Engineer: How does a nanobody grip a mostly helical surface where small alanines and a greasy methionine lie among polar side chains that need water or hydrogen-bond partners? The target is DnrO protein from a Pseudomonadales bacterium.

Target sequence: MYSRYRSLSLASVVLALICWAGQASAQDAHDHGHDAAHDHEGHGDTAALSLNHGEQWATDEALRHGMIEIRAAVDMVTPAFDAGQLSTHQGHQLSEAVQGSVNTMIEQCKLPPEADANLHVILASLLAGAGAVASSPQSAEGVPALKEALETYGHYFNHPGWQADEHAGHSH

Starting nanobody: QVQLVESGGGLVQAGGSLRLSCAASGSTVSEGPFGWYRQAPGKQRELVAAIFSNGVILYADSVKGRFTLSRDNAKNTVYLQMNSLKPEDTAVYYCNVGNGGDYWGQGTQVTVSS

Structure prediction before any mutation:
């Protein structure tokens, strides 16, 4: 169901907030120290993503829990979005849930530097989608972009049960 | 393993109020959203309200301003205060933990008469 959405996003992302909390030491492999020429605020910039020598990156409990909550929030509003009836109020609620889960993951998630760099690309997409849905609830850069970021997470990160949950529905 | 027990349903006149409770047995500390869905006869189950671990609450638009979800973490319980009830609120209300996933209560009937 969610894999049918494609990213059409234009979004502003607060990338600096994501990277400063850790000592990360400018491990920003997607920047070459020239901030005017490069914009990592791309909509699903999968060109910056990599696998762990052909395999998915390991996940920790904080990461898995945060992604479960983000997917839950997106799923809860999806019927209204599909009907063209997602309200400004629900868009704000969704945005707050996504931002809150992202912040918690940044504070608690402990991944090796390479996995962390890939995670930050996905978190940036999630934050961009959250901003878009708050600005315009029916935007193609909102719920659809959030769904694409969640699908991308499942391709790059080993989250047991992630694929099985897609077709189980949300009353499961 | 979480078991959920709903209570507080019943028959009420339009404009009235009810308070639903859902007590969870087992740990819900790291579980996903905790809240309520409802299903009217012949309709699909729909979200009413859910609370996330970061404290954010998501309401269905149809209940915004009339229903209030609250959580008592010490008792592993969520409450749904339902005010200004309308006949279209008539449904079986189900408590849920985990994004409409594995943990459901058995449901409590709410009937709102004109």
């Amino acid at each position: 169901m969610y894999s049918r959405y494609r990213s059409l996003s234009l979004a502003s992302v607060v990338l600096a907030l994501i990277c400063w909390a850790g000592q990360a030491s400018a491990q920003d492999a997607h920047d070459h120290g020239h901030d005017a020429a490069h914009d990592h605020e791309g909509h699903g910039d999968t060109a910056a993503l990599s696998l762990n020598h052909g395999e998915q990156w390991a996940t920790d409990e904080a990461l898995r829990h945060g992604m479960i909550e983000i997917r839950a929030a997106v799923d809860m509003v999806t019927p209204a979005f599909d009907a063209g009836q997602l309200s400004t109020h629900q868009g704000h609620q969704l945005s707050e849930a996504v931002q809150g889960s992202v912040n918690t993951m940044i504070e608690q998630c402990k991944l090796p530097p390479e996995a962390d760099a890939n995670l930050h690309v996905i978190l940036a997409s999630l934050l961009a989608g959250a901003g878009a849905v708050a600005s315009s609830p029916q935007s193609a850069e909102g719920v659809p972009a959030l769904k694409e970021a969640l699908e991308t997470y499942g391709h790059y990160f080993n989250h047991p049960g992630w694929q099985a949950d897609e077709h189980a529905g949300h009353s499961h | 393993q979480v078991q959920l027990v709903e209570s507080g349903g019943g028959l009420v006149q339009a404009g009235g109020s009810l308070r639903l409770s859902c007590a969870a047995s087992g740990s819900t500390v790291s579980e996903g959203p905790f809240g309520w869905y409802r299903q009217a006869p012949g309709k699909q189950r729909e979200l009413v309200a859910a609370i996330f671990s970061n404290g954010v609450i998501l309401y269905a638009d149809s209940v915004k301003g009339r229903f209030t979800l609250s959580r008592d973490n010490a008792k592993n319980t969520v409450y749904l205060q339902m005010n200004s009830l309308k006949p279209e609120d008539t449904a079986v209300y189900y408590c849920n933990v985990g994004n409409g996933g594995d943990y459901w209560g058995q449901g409590t009937q709410v009937t709102v008469s004109s």

Analyst: All structures and binding outcomes here are computational estimates, with nothing measured. Numbering is sequential along each chain, not an antibody scheme. Initially, binder Phe52 in CDR2 lies against target Glu69, Ala73 and Met76, while binder Ser53 hydrogen-bonds to target His65 and Glu69. Each step substitutes binder residues in the reference, the best design so far.

Engineer: What does p.Gly100Asp do in CDR3?

Analyst: Predicted binding is essentially unchanged, so the reference stays. Glycine has no steady contact, and aspartate only grazes target Ile68, a nonpolar partner with little to offer a carboxylate. Binder Asn54 gains a hydrogen bond to the target's Glu96 backbone, without evident benefit.

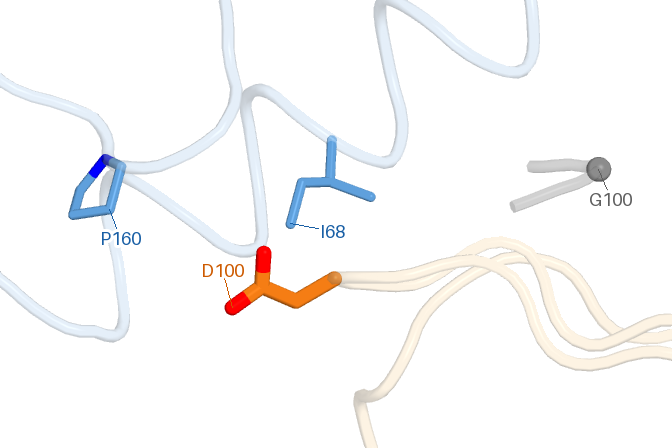
Binder p.Gly100Asp near target Ile68 and Pro160, with the old binder overlaid on the new pose; old side chains are gray, new ones orange and target residues blue. Throughout, dashed lines are the polar contacts of just the one model drawn; the text counts only contacts that most of the models share.

Engineer: And p.Phe52Tyr, p.Val56Phe and p.Ile57Arg in CDR2?

Analyst: The design is far less likely to bind, by the model, and has no reliable pose. In the reference, Val56 rests against target Glu96 and Ala97, and the Ile57 backbone bonds to target Gln93. Larger side chains may crowd these helices, but their effects cannot be separated.

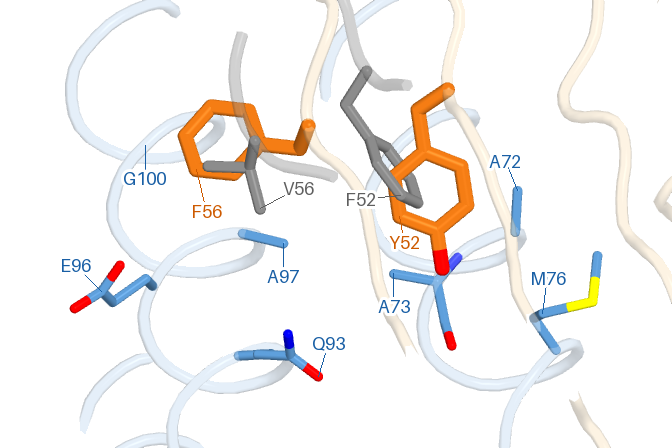
Binder p.Phe52Tyr and p.Val56Phe near target Ala73, Met76, Glu96 and Ala97.

Engineer: What about p.Glu31Asp, p.Phe52Ile and p.Asp102Ser?

Analyst: The modelled interface deteriorates sharply. Isoleucine reaches target Ala73, Met76 and Ala97 but lacks the ring's contact with Glu69. The binder shifts, and its Ser53 loses its bonds to that glutamate, a plausible cost. Binder position 31 still brushes target His65, while 102 loses its faint contact with target His172.

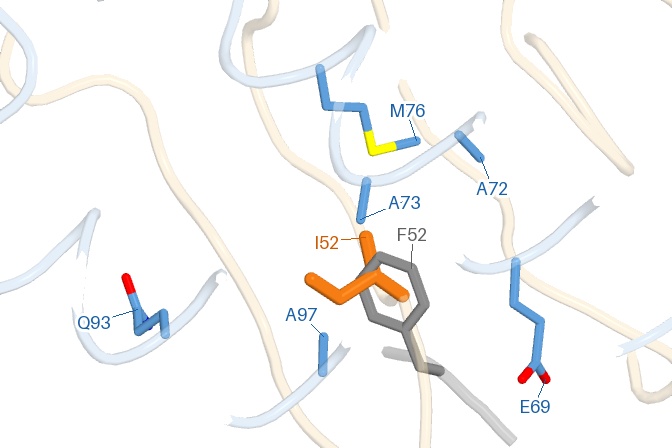
Binder p.Phe52Ile near target Glu69, Ala73, Met76 and Ala97.

Engineer: How does p.Gly98Val fare in CDR3?

Analyst: It is predicted to stabilize the complex and becomes the reference. Glycine has no steady partner, whereas valine meets target Ile68, probably burying nonpolar surface and perhaps stiffening the loop. Binder Glu31 gains a backbone hydrogen bond to target His65, although binder Pro33 leaves target Ala72 and Met76.

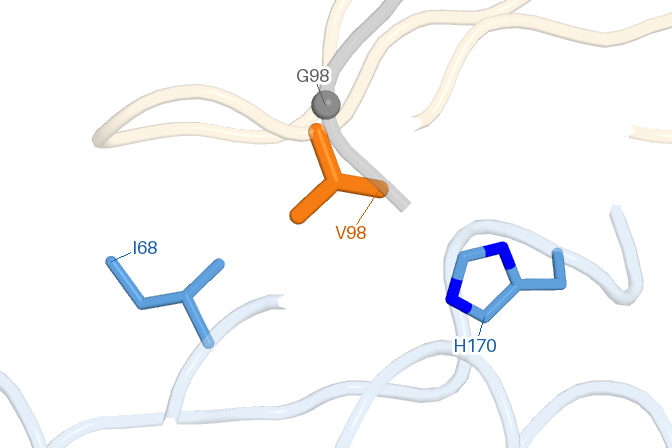
Binder p.Gly98Val near target Ile68 and His170.

Engineer: With Val98 carried forward, what follows from p.Phe52Asn, p.Ser53Thr and p.Leu58Asn?

Analyst: The modelled interface is much poorer, with no dependable pose. In the reference, Phe52 and Leu58 together cover target Ala73, Met76, Val77 and Ala97. Asparagines would put polar amides on that nonpolar patch, though threonine's extra methyl could also disturb bonding to target Glu69.

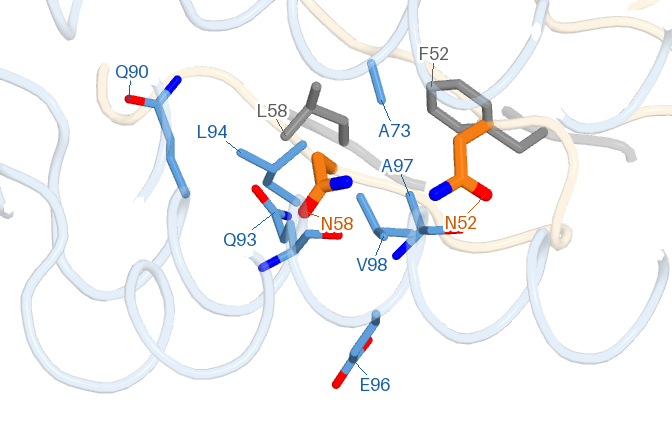
Binder p.Leu58Asn and p.Phe52Asn, overlaid on the earlier pose, near target Ala73, Gln93 and Ala97.

Engineer: Suppose we combine p.Pro33Phe, p.Phe52Tyr and p.Tyr59Lys?

Analyst: Together they are predicted to destabilize the complex greatly. The binder moves: its Phe33 touches target Ala72 as well as Glu69, and its Tyr52 bonds to the target backbone at Glu69 and Ala73. But position 59 loses its backbone bonds to target Gln90 and Gln93, and binder Ser53 its backbone bond to Glu69. The new contacts apparently cannot compensate.

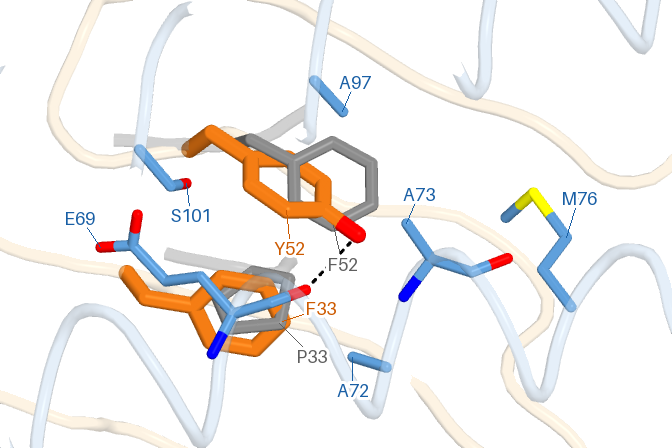
Binder p.Phe52Tyr and p.Pro33Phe near target Glu69, Ala72 and Ala73.

Engineer: And p.Asn96Ala alone, at the base of CDR3?

Analyst: Binding becomes far less likely, by the model. Neither residue touches the target steadily, so contacts do not explain this. The asparagine might support the binder's own loop shape.

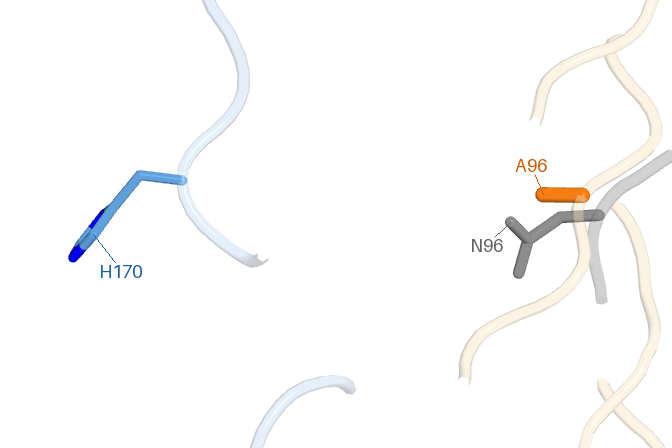
Binder p.Asn96Ala with target His170.

Engineer: What happens with p.Gly32Ala, p.Ser53Lys and p.Asn54Tyr?

Analyst: A large destabilization is predicted, and no convincing pose emerges. In the reference, Gly32 skims target His65 and Glu69, Ser53 bonds to Glu69, and Asn54 skims the helix around target Gly100. Lysine could in principle pair with the glutamate, but every replacement adds bulk where room may be scarce.

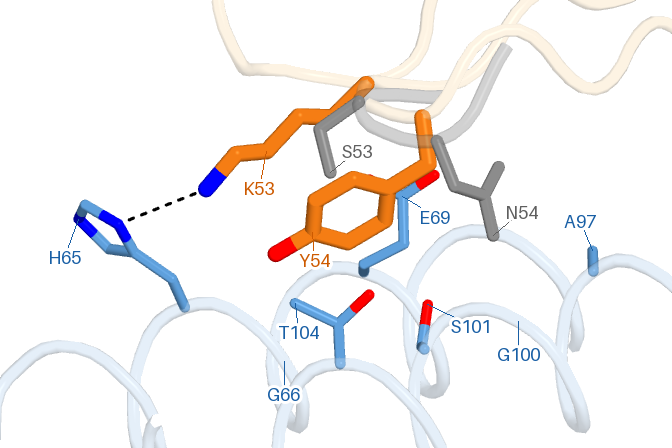
Binder p.Asn54Tyr and p.Ser53Lys near target His65, Glu69, Gly100 and Thr104.

Engineer: Does p.Asp102Leu in CDR3 change anything?

Analyst: The modelled interface deteriorates severely, leaving the pose uncertain. Aspartate lies against Gly169 in the target's histidine-rich tail. Leucine is similar in size but has no charge or side-chain hydrogen bonding, suggesting that the carboxylate suits this polar setting or supports CDR3.

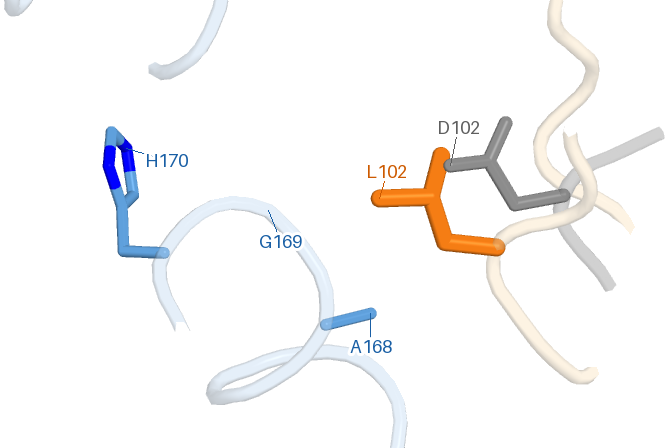
Binder p.Asp102Leu near target Ala168, Gly169 and His170.

Engineer: What about p.Ser53Tyr by itself?

Analyst: The model makes this variant much less likely to bind. Tyrosine keeps the backbone bond to target Glu69 and reaches target Thr104, but serine's side-chain bond to Glu69 disappears, as does binder Tyr59's bond to target Gln90. A short hydroxyl side chain seems better placed to meet the carboxylate.

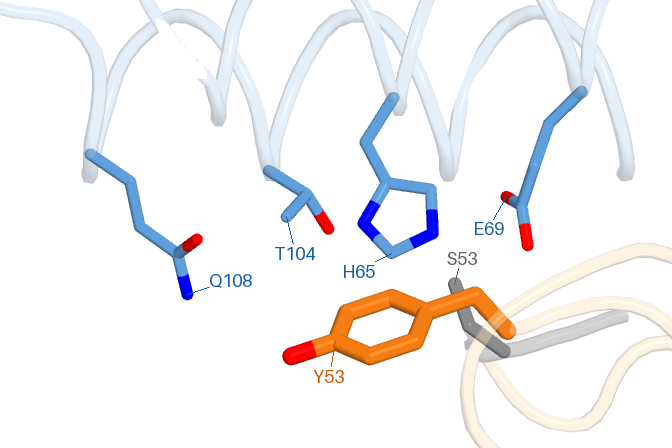
Binder p.Ser53Tyr near target His65, Glu69 and Thr104.

Engineer: How do p.Glu31Lys, p.Asn54Gly and p.Val56Met fare?

Analyst: They are predicted to destabilize the complex substantially. Lys31 keeps the backbone bond to target His65, Gly54 gives up asparagine's light contacts, and Met56 touches target Glu96 but no longer Ala97. Looser contact with that helix may matter, as may the charge reversal.

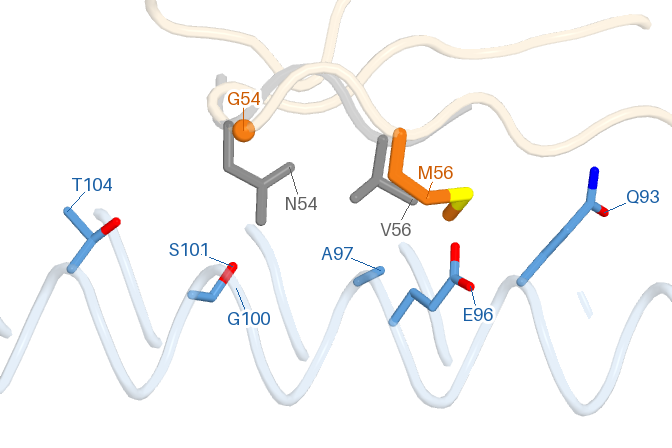
Binder p.Val56Met and p.Asn54Gly near target Glu96, Ala97 and Gly100.

Engineer: And p.Gly32Pro, p.Phe52Trp and p.Leu58Phe?

Analyst: Predicted binding falls steeply, with no trustworthy pose. The larger aromatics may overfill the space that Phe52 and Leu58 occupy around target Ala73, Met76 and Val77. Proline could also distort CDR1 beside target His65.

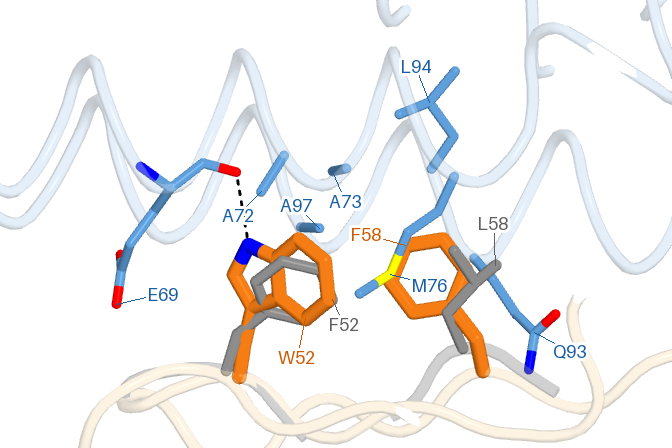
Binder p.Phe52Trp and p.Leu58Phe near target Ala73, Met76 and Gln93.

Engineer: What comes of p.Glu31His, p.Ile57Ala and p.Asn96Thr?

Analyst: The modelled interface worsens greatly. His31 loses the backbone bond to target His65, Ala57 keeps its own to target Gln93, and Thr96 has no steady contact. Replacing binder Asn96 is already costly in isolation, so it may contribute here too.

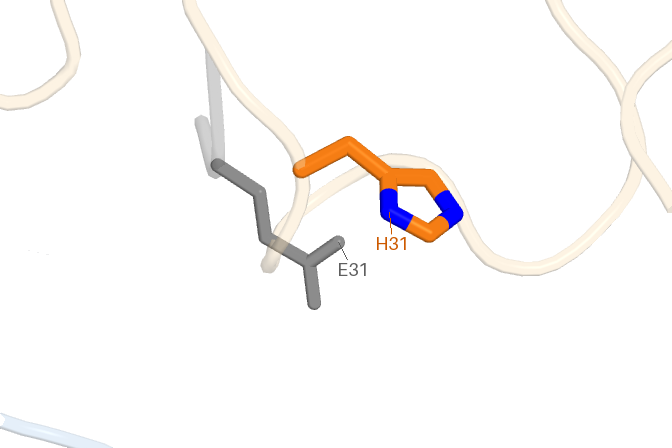
Binder p.Glu31His, with the old binder overlaid on the new pose and no target residue close enough to draw.

Engineer: What do p.Phe52Leu, p.Val56Ser and p.Tyr59His do?

Analyst: By the model, binding is far less likely, and the pose is unresolved. Leucine removes the flat ring over target Ala73, and serine puts a hydroxyl where valine meets target Ala97. Tyr59 bonds to the target glutamines through its backbone, so any effect of histidine there may be indirect.

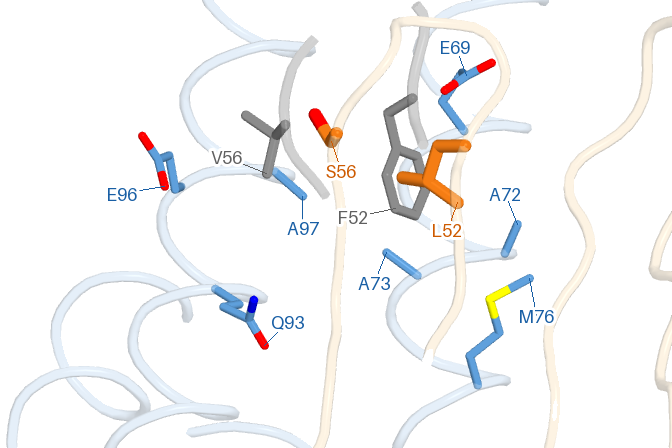
Binder p.Phe52Leu and p.Val56Ser near target Ala73, Met76 and Ala97.

Engineer: And p.Asn54Thr, p.Val56Ala and p.Ile57Leu?

Analyst: The modelled interface improves, making this the reference. Thr54 settles against target Gly100, which asparagine only skims, and Ala56 keeps target Ala97 while releasing Glu96. Leu57 loses the backbone bond to target Gln93, and binder Leu58 also leaves that residue. Compact side chains may fit this flat stretch of helix better, but no substitution earns individual credit.

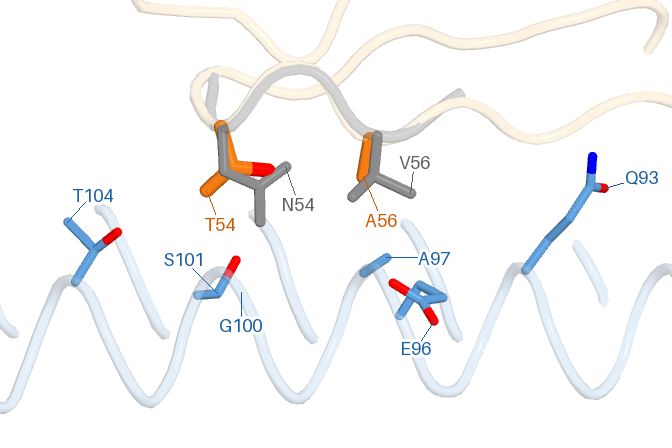
Binder p.Asn54Thr and p.Val56Ala near target Glu96, Ala97 and Gly100.

Engineer: On that background, what does p.Leu58Ile do?

Analyst: Predicted binding holds about level, so leucine stays. Isoleucine keeps the contact with target Val77 and adds Ala73 and Gln93. Either aliphatic shape seems acceptable, and extra contacts need not bring a gain.

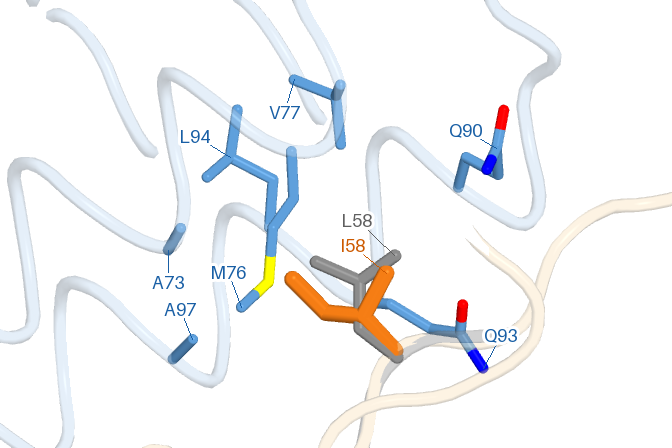
Binder p.Leu58Ile near target Ala73, Val77 and Gln93.

Engineer: Which design is best overall?

Analyst: The one carrying p.Asn54Thr, p.Val56Ala, p.Ile57Leu and p.Gly98Val. It has a confidently modelled interface and is predicted to be far more likely to bind than the start.

Final nanobody: QVQLVESGGGLVQAGGSLRLSCAASGSTVSEGPFGWYRQAPGKQRELVAAIFSTGALLYADSVKGRFTLSRDNAKNTVYLQMNSLKPEDTAVYYCNVVNGGDYWGQGTQVTVSS

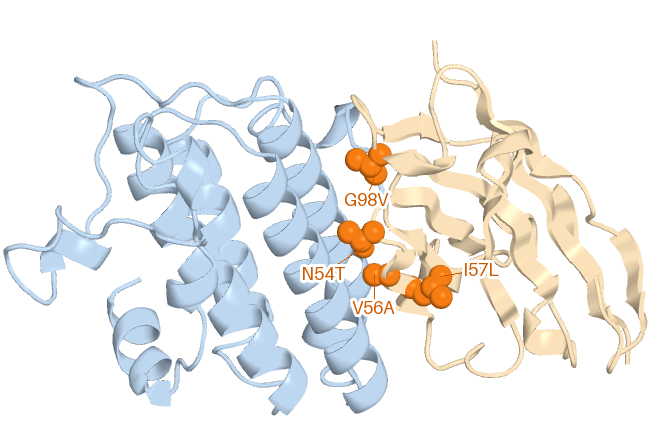
The final complex, with the target pale blue, the binder pale orange and side chains differing from the start as orange spheres.

Engineer: So what does this target want from a binder?

Analyst: The predictions favor a close nonpolar fit bordered by hydrogen bonds. Binder Phe52 covers target Ala73 and Ala97, binder Leu47 and Ala50 meet target Met76, and leucine or isoleucine at 58 meets target Val77. Compact Thr54 and Ala56, alongside Leu57, suit the helix bearing target Ala97 and Gly100. Valine is favored over glycine at binder 98, though its contact with target Ile68 is not evident in the final model.

Around this core, binder Ser53 supplies a small hydroxyl for target Glu69, and Asp102 bonds to the target's His170 backbone. The binder backbone bonds to target His65 from Glu31, and to Gln90 and Gln93 from Tyr59, while framework Asp61 bonds to target Ser87.

The predictions argue against bulk at binder 53, leucine at 102 and replacing Asn96, despite its lack of contacts. Every variant replacing Phe52 also fares much worse, but always alongside other substitutions, so keeping that ring is prudent rather than proven necessary.